Q: What is the target?

A: It is bacterial ribosomal RNA small subunit methyltransferase E. The binder is a 75-residue minibinder directed at a mostly helical patch on its surface.

Q: The target sequence is: MHLFYTPEIEPHFANFILTEEESKHAIRVLRLANRDQVHLIDGRGGFYRAEIIDAHPKRTTLQIIEIQEAFQKPSYHLHMAVAPTKNIERFEWFLEKATEVGVQEITPVISEHSERKEVKPDRLNKVIVAAMKQSYKAYMPKLNPAITLTNFLKQQEQISAQKAIAHCVDSEKQYLGQVFTPQQDYVILIGPEGDFSTEEISKTISSGFVPISLGEARLRTETAALTSCVEVVLLNR

The starting binder is: GDDLRYDSIPEMFDDIDRLLNDFAAFLKKYGPEEAEGYNYYMSRIDDIYYYAWENASEEDLERFYDIMDEFLAQQ

Folding the sequences together gives this model.
């Protein structure tokens, strides 16, 4: 059964008209017809089952059959603050896999050793939407605007969460499961290919972030970011 | 899966053309009632569609839709 992203749908709607883009997907690509059943996601926890009642290639009309609210709502809030990779395709890979694994909020953080200082939010949100549709996620991860580490840390002063920084500089570190407890709000900061500077690490720790280890192996930025997501999922199992 | 990659948009169009030729041959030999094979081809088409949706210009995405329309008209 195929799934479409329909952020405008509300739980009380009896009928819904797909956007032109989703209608083209349903009819011109998937060749769906009247009486075929589909799923819809609204990105806010709504998961719907619907039937095609007019297979129009620009205005496909659905009748809503079944509604589930808060579908697969996570018991935690994971905010990944990750330096964009030099090759943006690696950062896009992270967005795709983090959406599949389970992430709630993502902030591209620009640090001293970041080679890439800009991202294209419209492109990155498309990557997230495609991943949501293919992994049946009813909650859309929030992608924040790119921000410098200094300004990110200022924002975090107002946020009550368990906070960690993963870095490669030799120091005594704890594993994530020793620092975080289940069913909380989490913020995890992941640095660029050149890692954080010692000054940046010091500022971040002074801001209430606890240094963590993701193991003995040196990980690429995108790998470290995804590993962090998986460790939070495991913690909350 | 969804890990489909091409070096260029022309390469993507070459792949969909080959896939649709194979699908046409399948439909001629077995018909659409052979659900397992039909669903295999539709799943492959959908994977390429997601690549086009994420990576192609509006013009190239419209070309993808036109290719699918032409395929339908021939079946």
């Amino acid at each position: 059964m195929h799934l479409f992203y329909t952020p405008e749908i509300e739980p009380h709607f009896a009928n819904f008209i797909l956007t032109e883009e989703e209608s083209k997907h349903a009819i011109r690509v998937l060749r769906l017809a009247n009486r075929d059943q589909v799923h819809l996601i609204d990105g806010r926890g709504g998961f719907y089952r619907a039937e095609i009642i007019d297979a129009h290639p620009k205005r496909t009309t659905l009748q809503i059959i079944e509604i589930q609210e808060a579908f697969q709502k996570p018991s935690y809030h994971l905010h990944m603050a990750v330096a964009p990779t030099k090759n943006i395709e690696r950062f896009e890979w992270f967005l795709e896999k983090a959406t599949e694994v389970g992430v709630q909020e993502i902030t591209p953080v620009i640090s001293e050793h970041s080679e890439r200082k800009e991202v294209k939010p419209d492109r990155l949100n498309k990557v997230i939407v495609a991943a949501m549709k293919q992994s049946y996620k009813a909650y859309m991860p929030k992608l924040n605007p790119a921000i410098t580490l200094t300004n990110f840390l200022k924002q975090q002063e107002q946020i009550s969460a368990q906070k960690a920084i993963a870095h490669c500089v030799d120091s005594e570190k704890q594993y994530l499961g020793q620092v975080f407890t289940p069913q909380q709000d989490y913020v995890i900061l992941i640095g660029p290919e050149g890692d954080f500077s010692t000054e940046e690490i010091s500022k971040t720790i002074s801001s209430g972030f606890v240094p963590i280890s993701l193991g003995e192996a040196r990980l690429r930025t995108e790998t470290a970011a995804l590993t962090s997501c998986v460790e939070v999922v495991l913690l909350n199992r | 899966g969804d890990d489909l990659r091409y070096d260029s948009i022309p390469e993507m169009f070459d792949d969909i053309d080959r896939l649709l030729n194979d699908f046409a041959a399948f439909l001629k030999k077995y018909g659409p009632e052979e659900a397992e094979g039909y669903n295999y081809y539709m799943s492959r088409i959908d994977d390429i569609y997601y690549y086009a949706w994420e990576n192609a210009s509006e013009e190239d995405l419209e070309r993808f839709y036109d290719i699918m329309d032409e395929f339908l008209a021939q079946q």

What makes up the site?

A: One side runs from target E21 to R31, with basic K24, R28 and R31 around H25 and nonpolar V29 and L30. The other includes the target helix from R123 to Q134, along with E89, E96 and K97. All structures and outcomes here are computed predictions, with no measured affinity behind them.

Q: Does the E62W mutant retain, exceed or fall short of the starting design's predicted binding?

A: It falls far short. E62, on binder helix 3, forms salt bridges with target K24 and R28. Tryptophan removes the charge and adds bulk, either of which may hurt, but the mutant has no reliable pose to inspect. The start remains the working design.

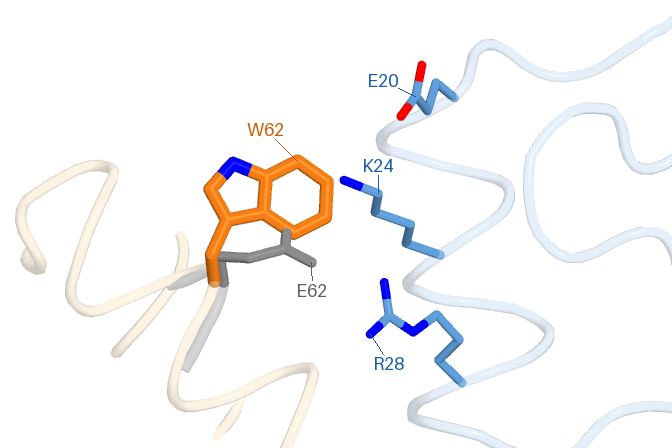
E62W is laid onto the earlier pose, with the old side chain gray, the new one orange, and target E20, K24 and R28 blue. Here and below, any dashes link polar atoms that lie close in one sampled model; the description keeps to bonds found in a majority of the models.

Q: What does L61G do to binding?

A: It greatly weakens predicted binding, leaving no dependable placement. Binder L61 has no steady contact with the target, so lost contacts do not explain this. Glycine may destabilize helix 3 or its packing within the binder.

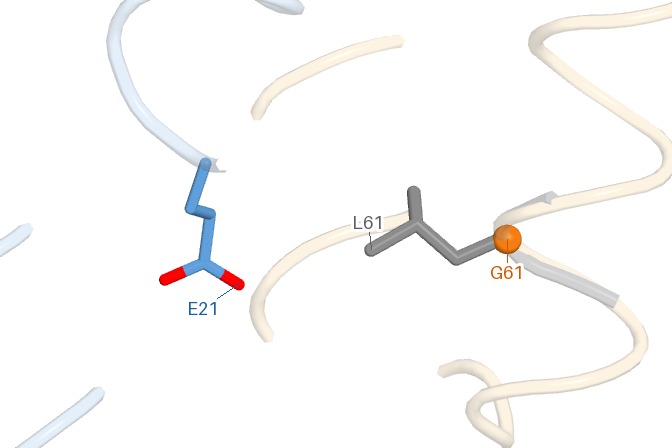
L61G is overlaid on the earlier pose near target E21.

Q: How does I45Y+Y50R+E62V fare against the working design?

A: Far worse in the prediction, with no trustworthy pose. On helix 2, I45 only grazes target V29, while Y50 rests against target H25, A130, K133 and Q134. Arginine would bring positive charge near K133, and valine cannot keep the E62 salt bridges. No single replacement can be blamed.

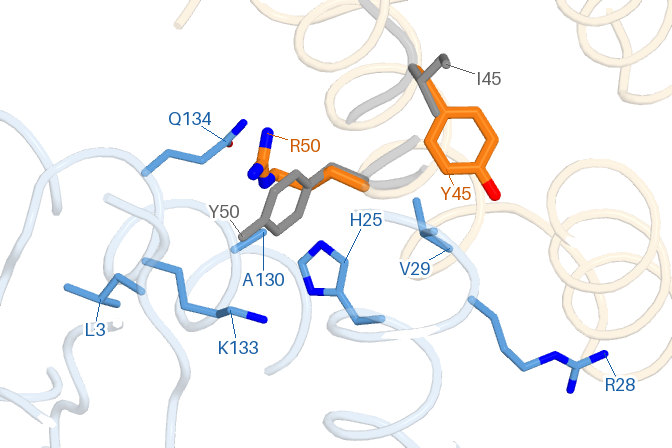
Y50R and I45Y are overlaid on the earlier pose near target H25, V29, A130, K133 and Q134.

Q: True or false: D69Q would outperform the working design.

A: False, it is predicted to underperform badly, and its placement is uncertain. D69 on helix 3 forms a salt bridge with target R28. Glutamine can hydrogen-bond but is neutral, which suggests that the charge matters.

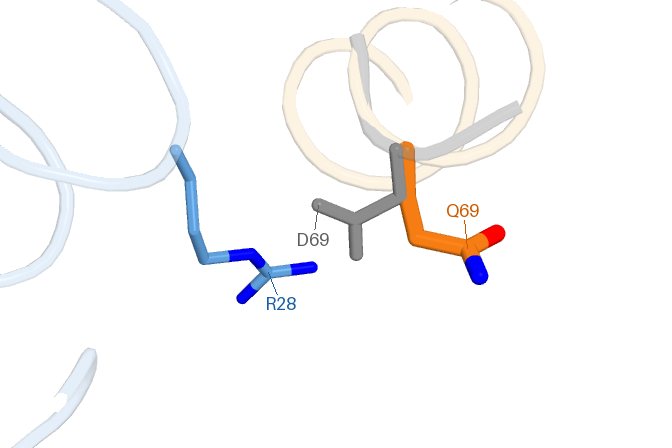
D69Q is overlaid on the earlier pose beside target R28.

Q: Does R5Y+N55D+Y65F retain, exceed or fall short of the working design's binding?

A: It is predicted to fall far short. Binder position 5 loses its salt bridge to target E89, and position 55 its hydrogen bond to R123. F65 still lies against target K24 and R28 but leaves V29. The pose also shifts, taking binder M42 and D46 off target L30 and bringing binder Y49 to E21 and K24. The three effects cannot be separated.

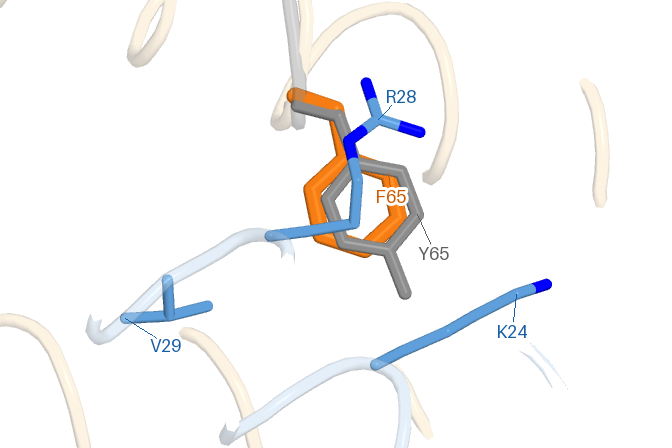
Y65F appears with target K24, R28 and V29, the old binder laid onto the new pose.

Q: What does L72F do to binding?

A: It strengthens predicted binding. Both side chains, on helix 3, lie against target R31, but an aromatic ring may suit arginine's flat, charged group better. Binder D69 also gains a salt bridge to R31. L72F enters the working design.

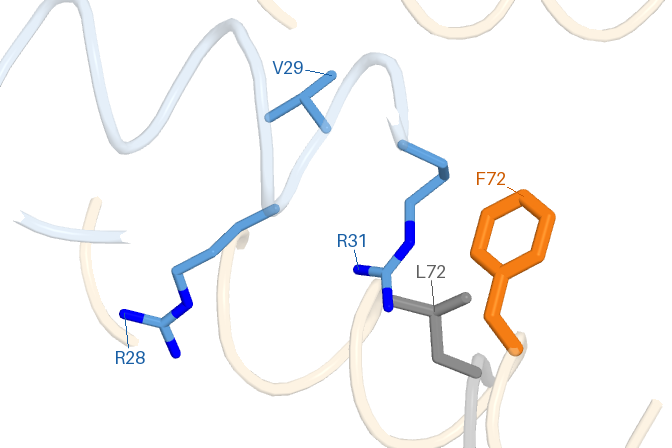
L72F is shown with target R28, V29 and R31.

Q: How does Y49I+N55D+F64V fare?

A: Much worse, by prediction. I49 keeps the tyrosine's contacts with target H25 and V29, but D55 loses target R123 and the smaller V64 no longer holds V29. The pose shifts, with binder Y50 leaving target H25 and K133 for K126. Reduced aromatic packing may contribute, though no replacement is isolated.

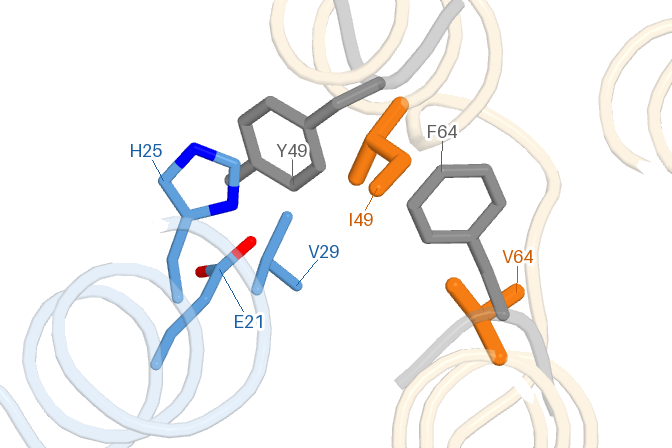
Y49I and F64V are shown with target E21, H25 and V29.

Q: True or false: R5K+E62D+F64G would outperform the working design.

A: False, its computed binding is far weaker. Position 5 has no steady contact before or after. The shorter D62 keeps target K24 but loses R28, and G64 gives up target V29. Binder Y49 and Y50 also come off target H25. Glycine within helix 3 is a plausible cause, but not a proven one.

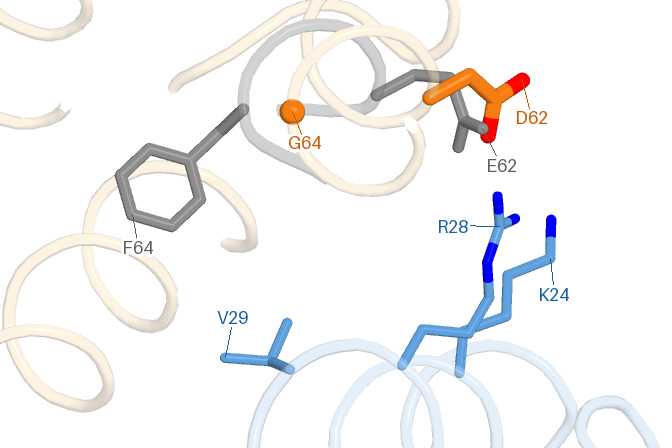
E62D and F64G are shown with target K24, R28 and V29.

Q: With F72 in place, does D69Q retain, exceed or fall short of the working design's binding?

A: It falls short in the prediction. D69 now pairs with both target R28 and R31, whereas glutamine only brushes R28. This again points to a need for negative charge near these arginines.

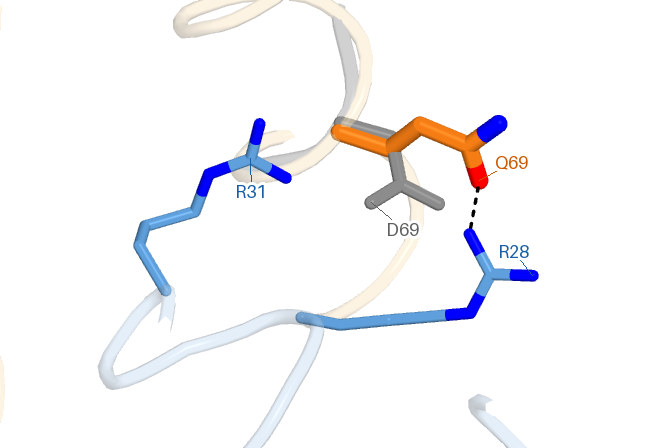
D69Q is shown with target R28 and R31.

Q: What does Y49I+D69K+F72I do to binding?

A: It sharply weakens modelled binding, and no reliable pose emerges. Lysine puts a positive charge where D69 pairs with target R28 and R31, so repulsion is likely. The binder also loses the rings that meet target H25, V29 and R31, so the cause may be shared.

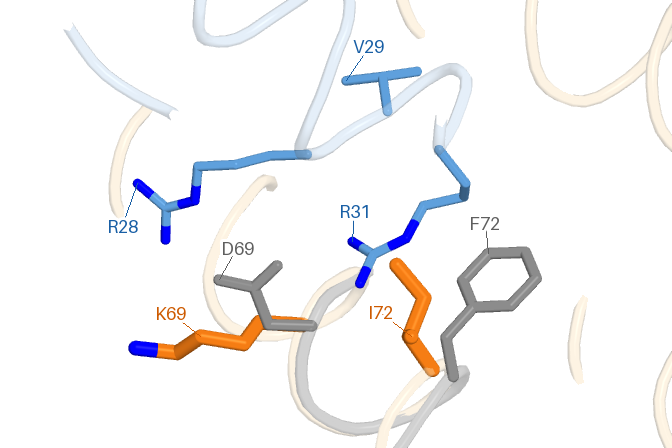
F72I and D69K are overlaid on the earlier pose near target R28, V29 and R31.

Q: How does G1T compare with the working design?

A: It is predicted to fare about equally. The binder's first residue only grazes target Q134, and threonine makes no lasting contact. The salt bridge from binder D3 to target K97 disappears at no evident cost. G1 stays.

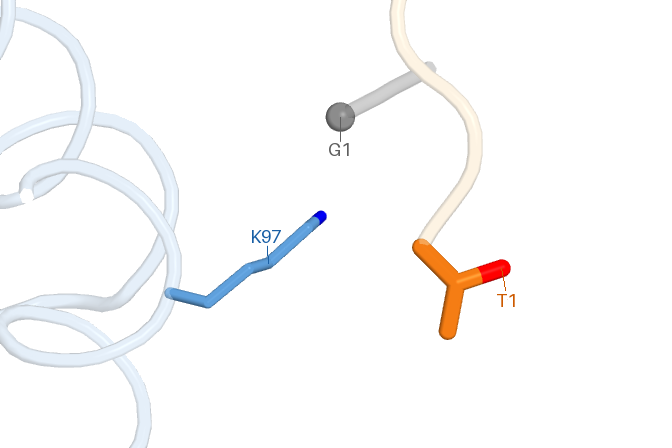
G1T appears with target K97, the old binder laid onto the new pose.

Q: True or false: D47S+E54D+F72Y would outperform the working design.

A: False, it is expected to underperform. Position 47 has no steady contact either way. E54 makes a backbone hydrogen bond with target R123 and rests on A130, while D54 merely skims K126. Binder Y50 and W53 also lose some packing on that helix. Y72 keeps target R31 and adds packing and a backbone hydrogen bond at V29, so the losses around position 54 may outweigh a gain there.

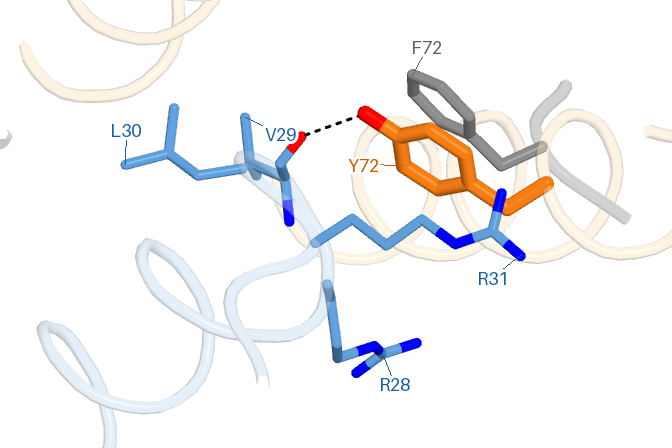
F72Y is shown with target R28, V29, L30 and R31.

Q: Does D69H retain, exceed or fall short of the working design's binding?

A: Its predicted binding falls far short, with no convincing pose. Histidine is bulkier and mostly neutral, so it probably cannot replace aspartate's salt bridges to target R28 and R31.

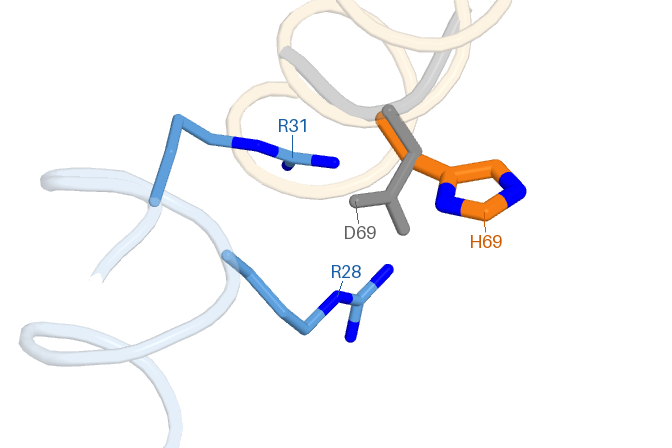
D69H is overlaid on the earlier pose beside target R28 and R31.

Q: What does N55D do on its own?

A: Nothing notable; predicted binding holds steady. The hydrogen bond from helix 2 to target R123 becomes a salt bridge, but binder R5 now sits near that same arginine, perhaps cancelling the benefit. N55D alone therefore seems unlikely to explain the earlier losses in mutants containing it. N55 stays.

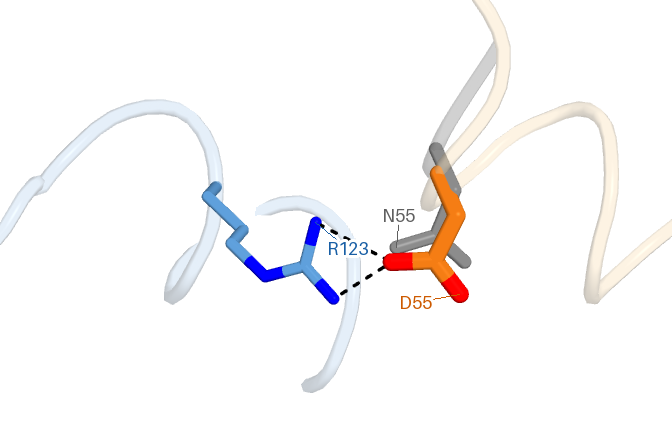
N55D is shown with target R123.

Q: How does D3L fare against the working design?

A: It fares better in the prediction. D3, in the binder's opening loop, pairs with target K97 but sits close to the like-charged E96. Leucine lies against target E96 and A130 and makes a backbone hydrogen bond with E96. Binder D2 takes over both the K97 bridge and the closeness to E96, so the new contacts may matter more than relief of repulsion. D3L is carried forward.

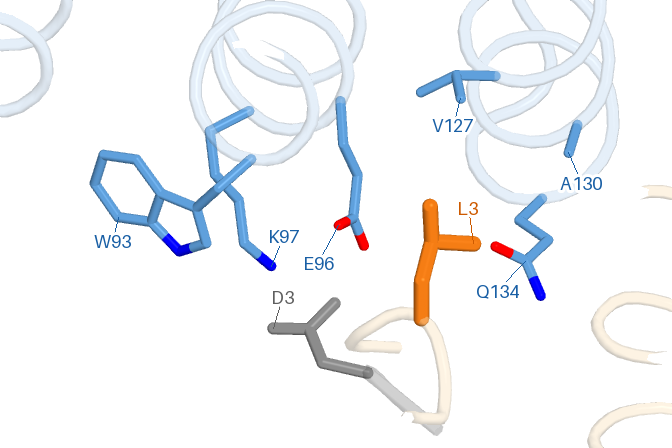
D3L is shown with target W93, E96, K97, V127, A130 and Q134.

Q: True or false: D2G+E54I+M68L would outperform the working design.

A: True, it is predicted to outperform it. G2 sheds both the like-charge contact with target E96 and the bridge to K97. I54 trades a backbone hydrogen bond with target R123 for packing against R123, K126 and V127, whose hydrocarbon portions plausibly suit isoleucine. L68 settles on target V29, which methionine only grazes, while binder F64 leaves it. All three replacements are kept, with none individually credited.

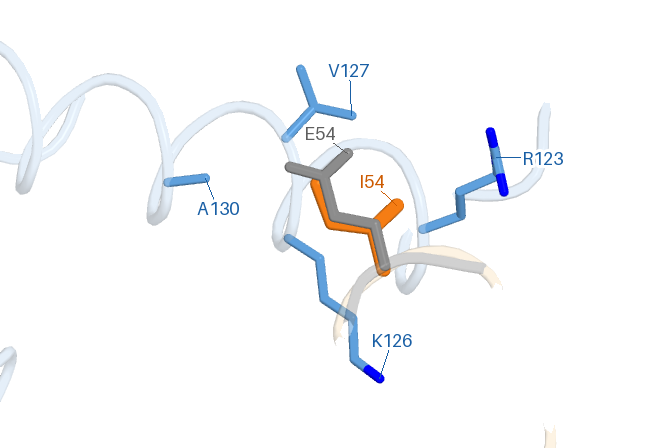
E54I is shown with target R123, K126, V127 and A130.

Q: Does E62D alone retain, exceed or fall short of the working design's binding?

A: It retains it, as modelled. The shorter acid keeps the salt bridge to target K24 and loses the one to R28, perhaps tolerably because binder D66 and D69 also pair with R28. E62 stays.

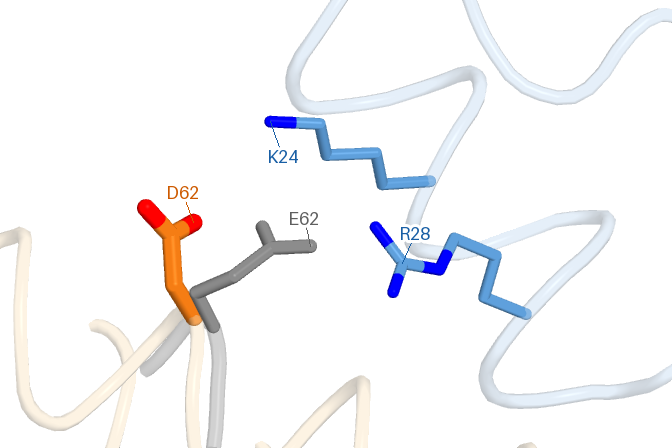
E62D is shown with target K24 and R28.

Q: What does Y50S do to binding?

A: Predicted binding holds steady. The tyrosine lies against target H25, A130, K133 and Q134, whereas serine scarcely reaches A130. The contacts do not explain why so much packing can go at no apparent cost. Y50 stays.

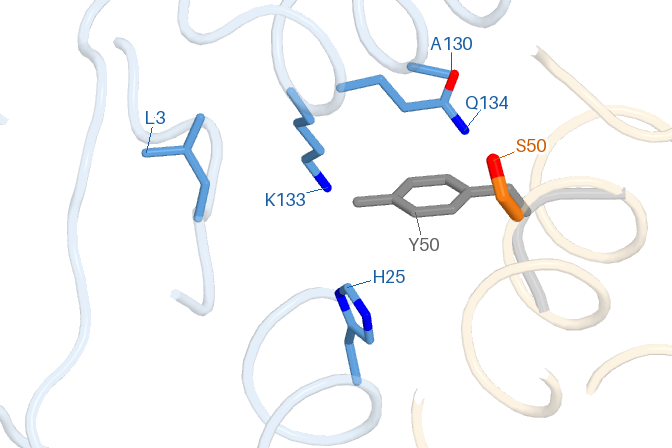
Y50S is shown with target H25, A130, K133 and Q134.

Q: Which design ranks best overall?

A: The one carrying D2G+D3L+E54I+M68L+L72F, which is predicted to bind far better than the start and has a confidently modelled interface. Its sequence is: GGLLRYDSIPEMFDDIDRLLNDFAAFLKKYGPEEAEGYNYYMSRIDDIYYYAWINASEEDLERFYDILDEFFAQQ

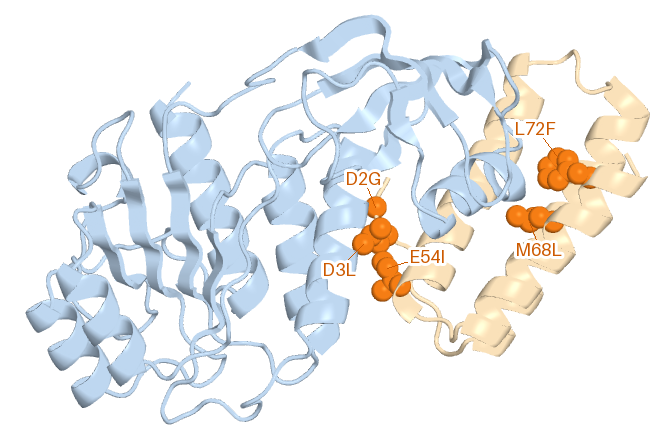
The final complex shows the target in pale blue and the binder in pale orange, with side chains that differ from the start as orange spheres.

Q: What does this target want from a binder?

A: The predictions favor acids on helix 3 facing target K24, R28 and R31. Binder D69 is the clearest case, position 62 accepts either acid, and D66 adds a salt bridge whose importance is untested. They also favor phenylalanine at 72 against target R31 and leucine at 3 against target E96, V127 and A130. Binder G2, I54 and L68 are supported only as a set.

On helix 2, M42, D46, Y49 and W53 contact target L30, H25, V29, E21 and K126, and Y65 adds packing from helix 3, though none is varied alone. Binder positions 1, 50 and 55 tolerate threonine, serine and aspartate, respectively. The predictions argue against removing the negative charge at 62 or 69 and against glycine at 61. They also hint that F64 should stay large, although that evidence comes only from combined replacements.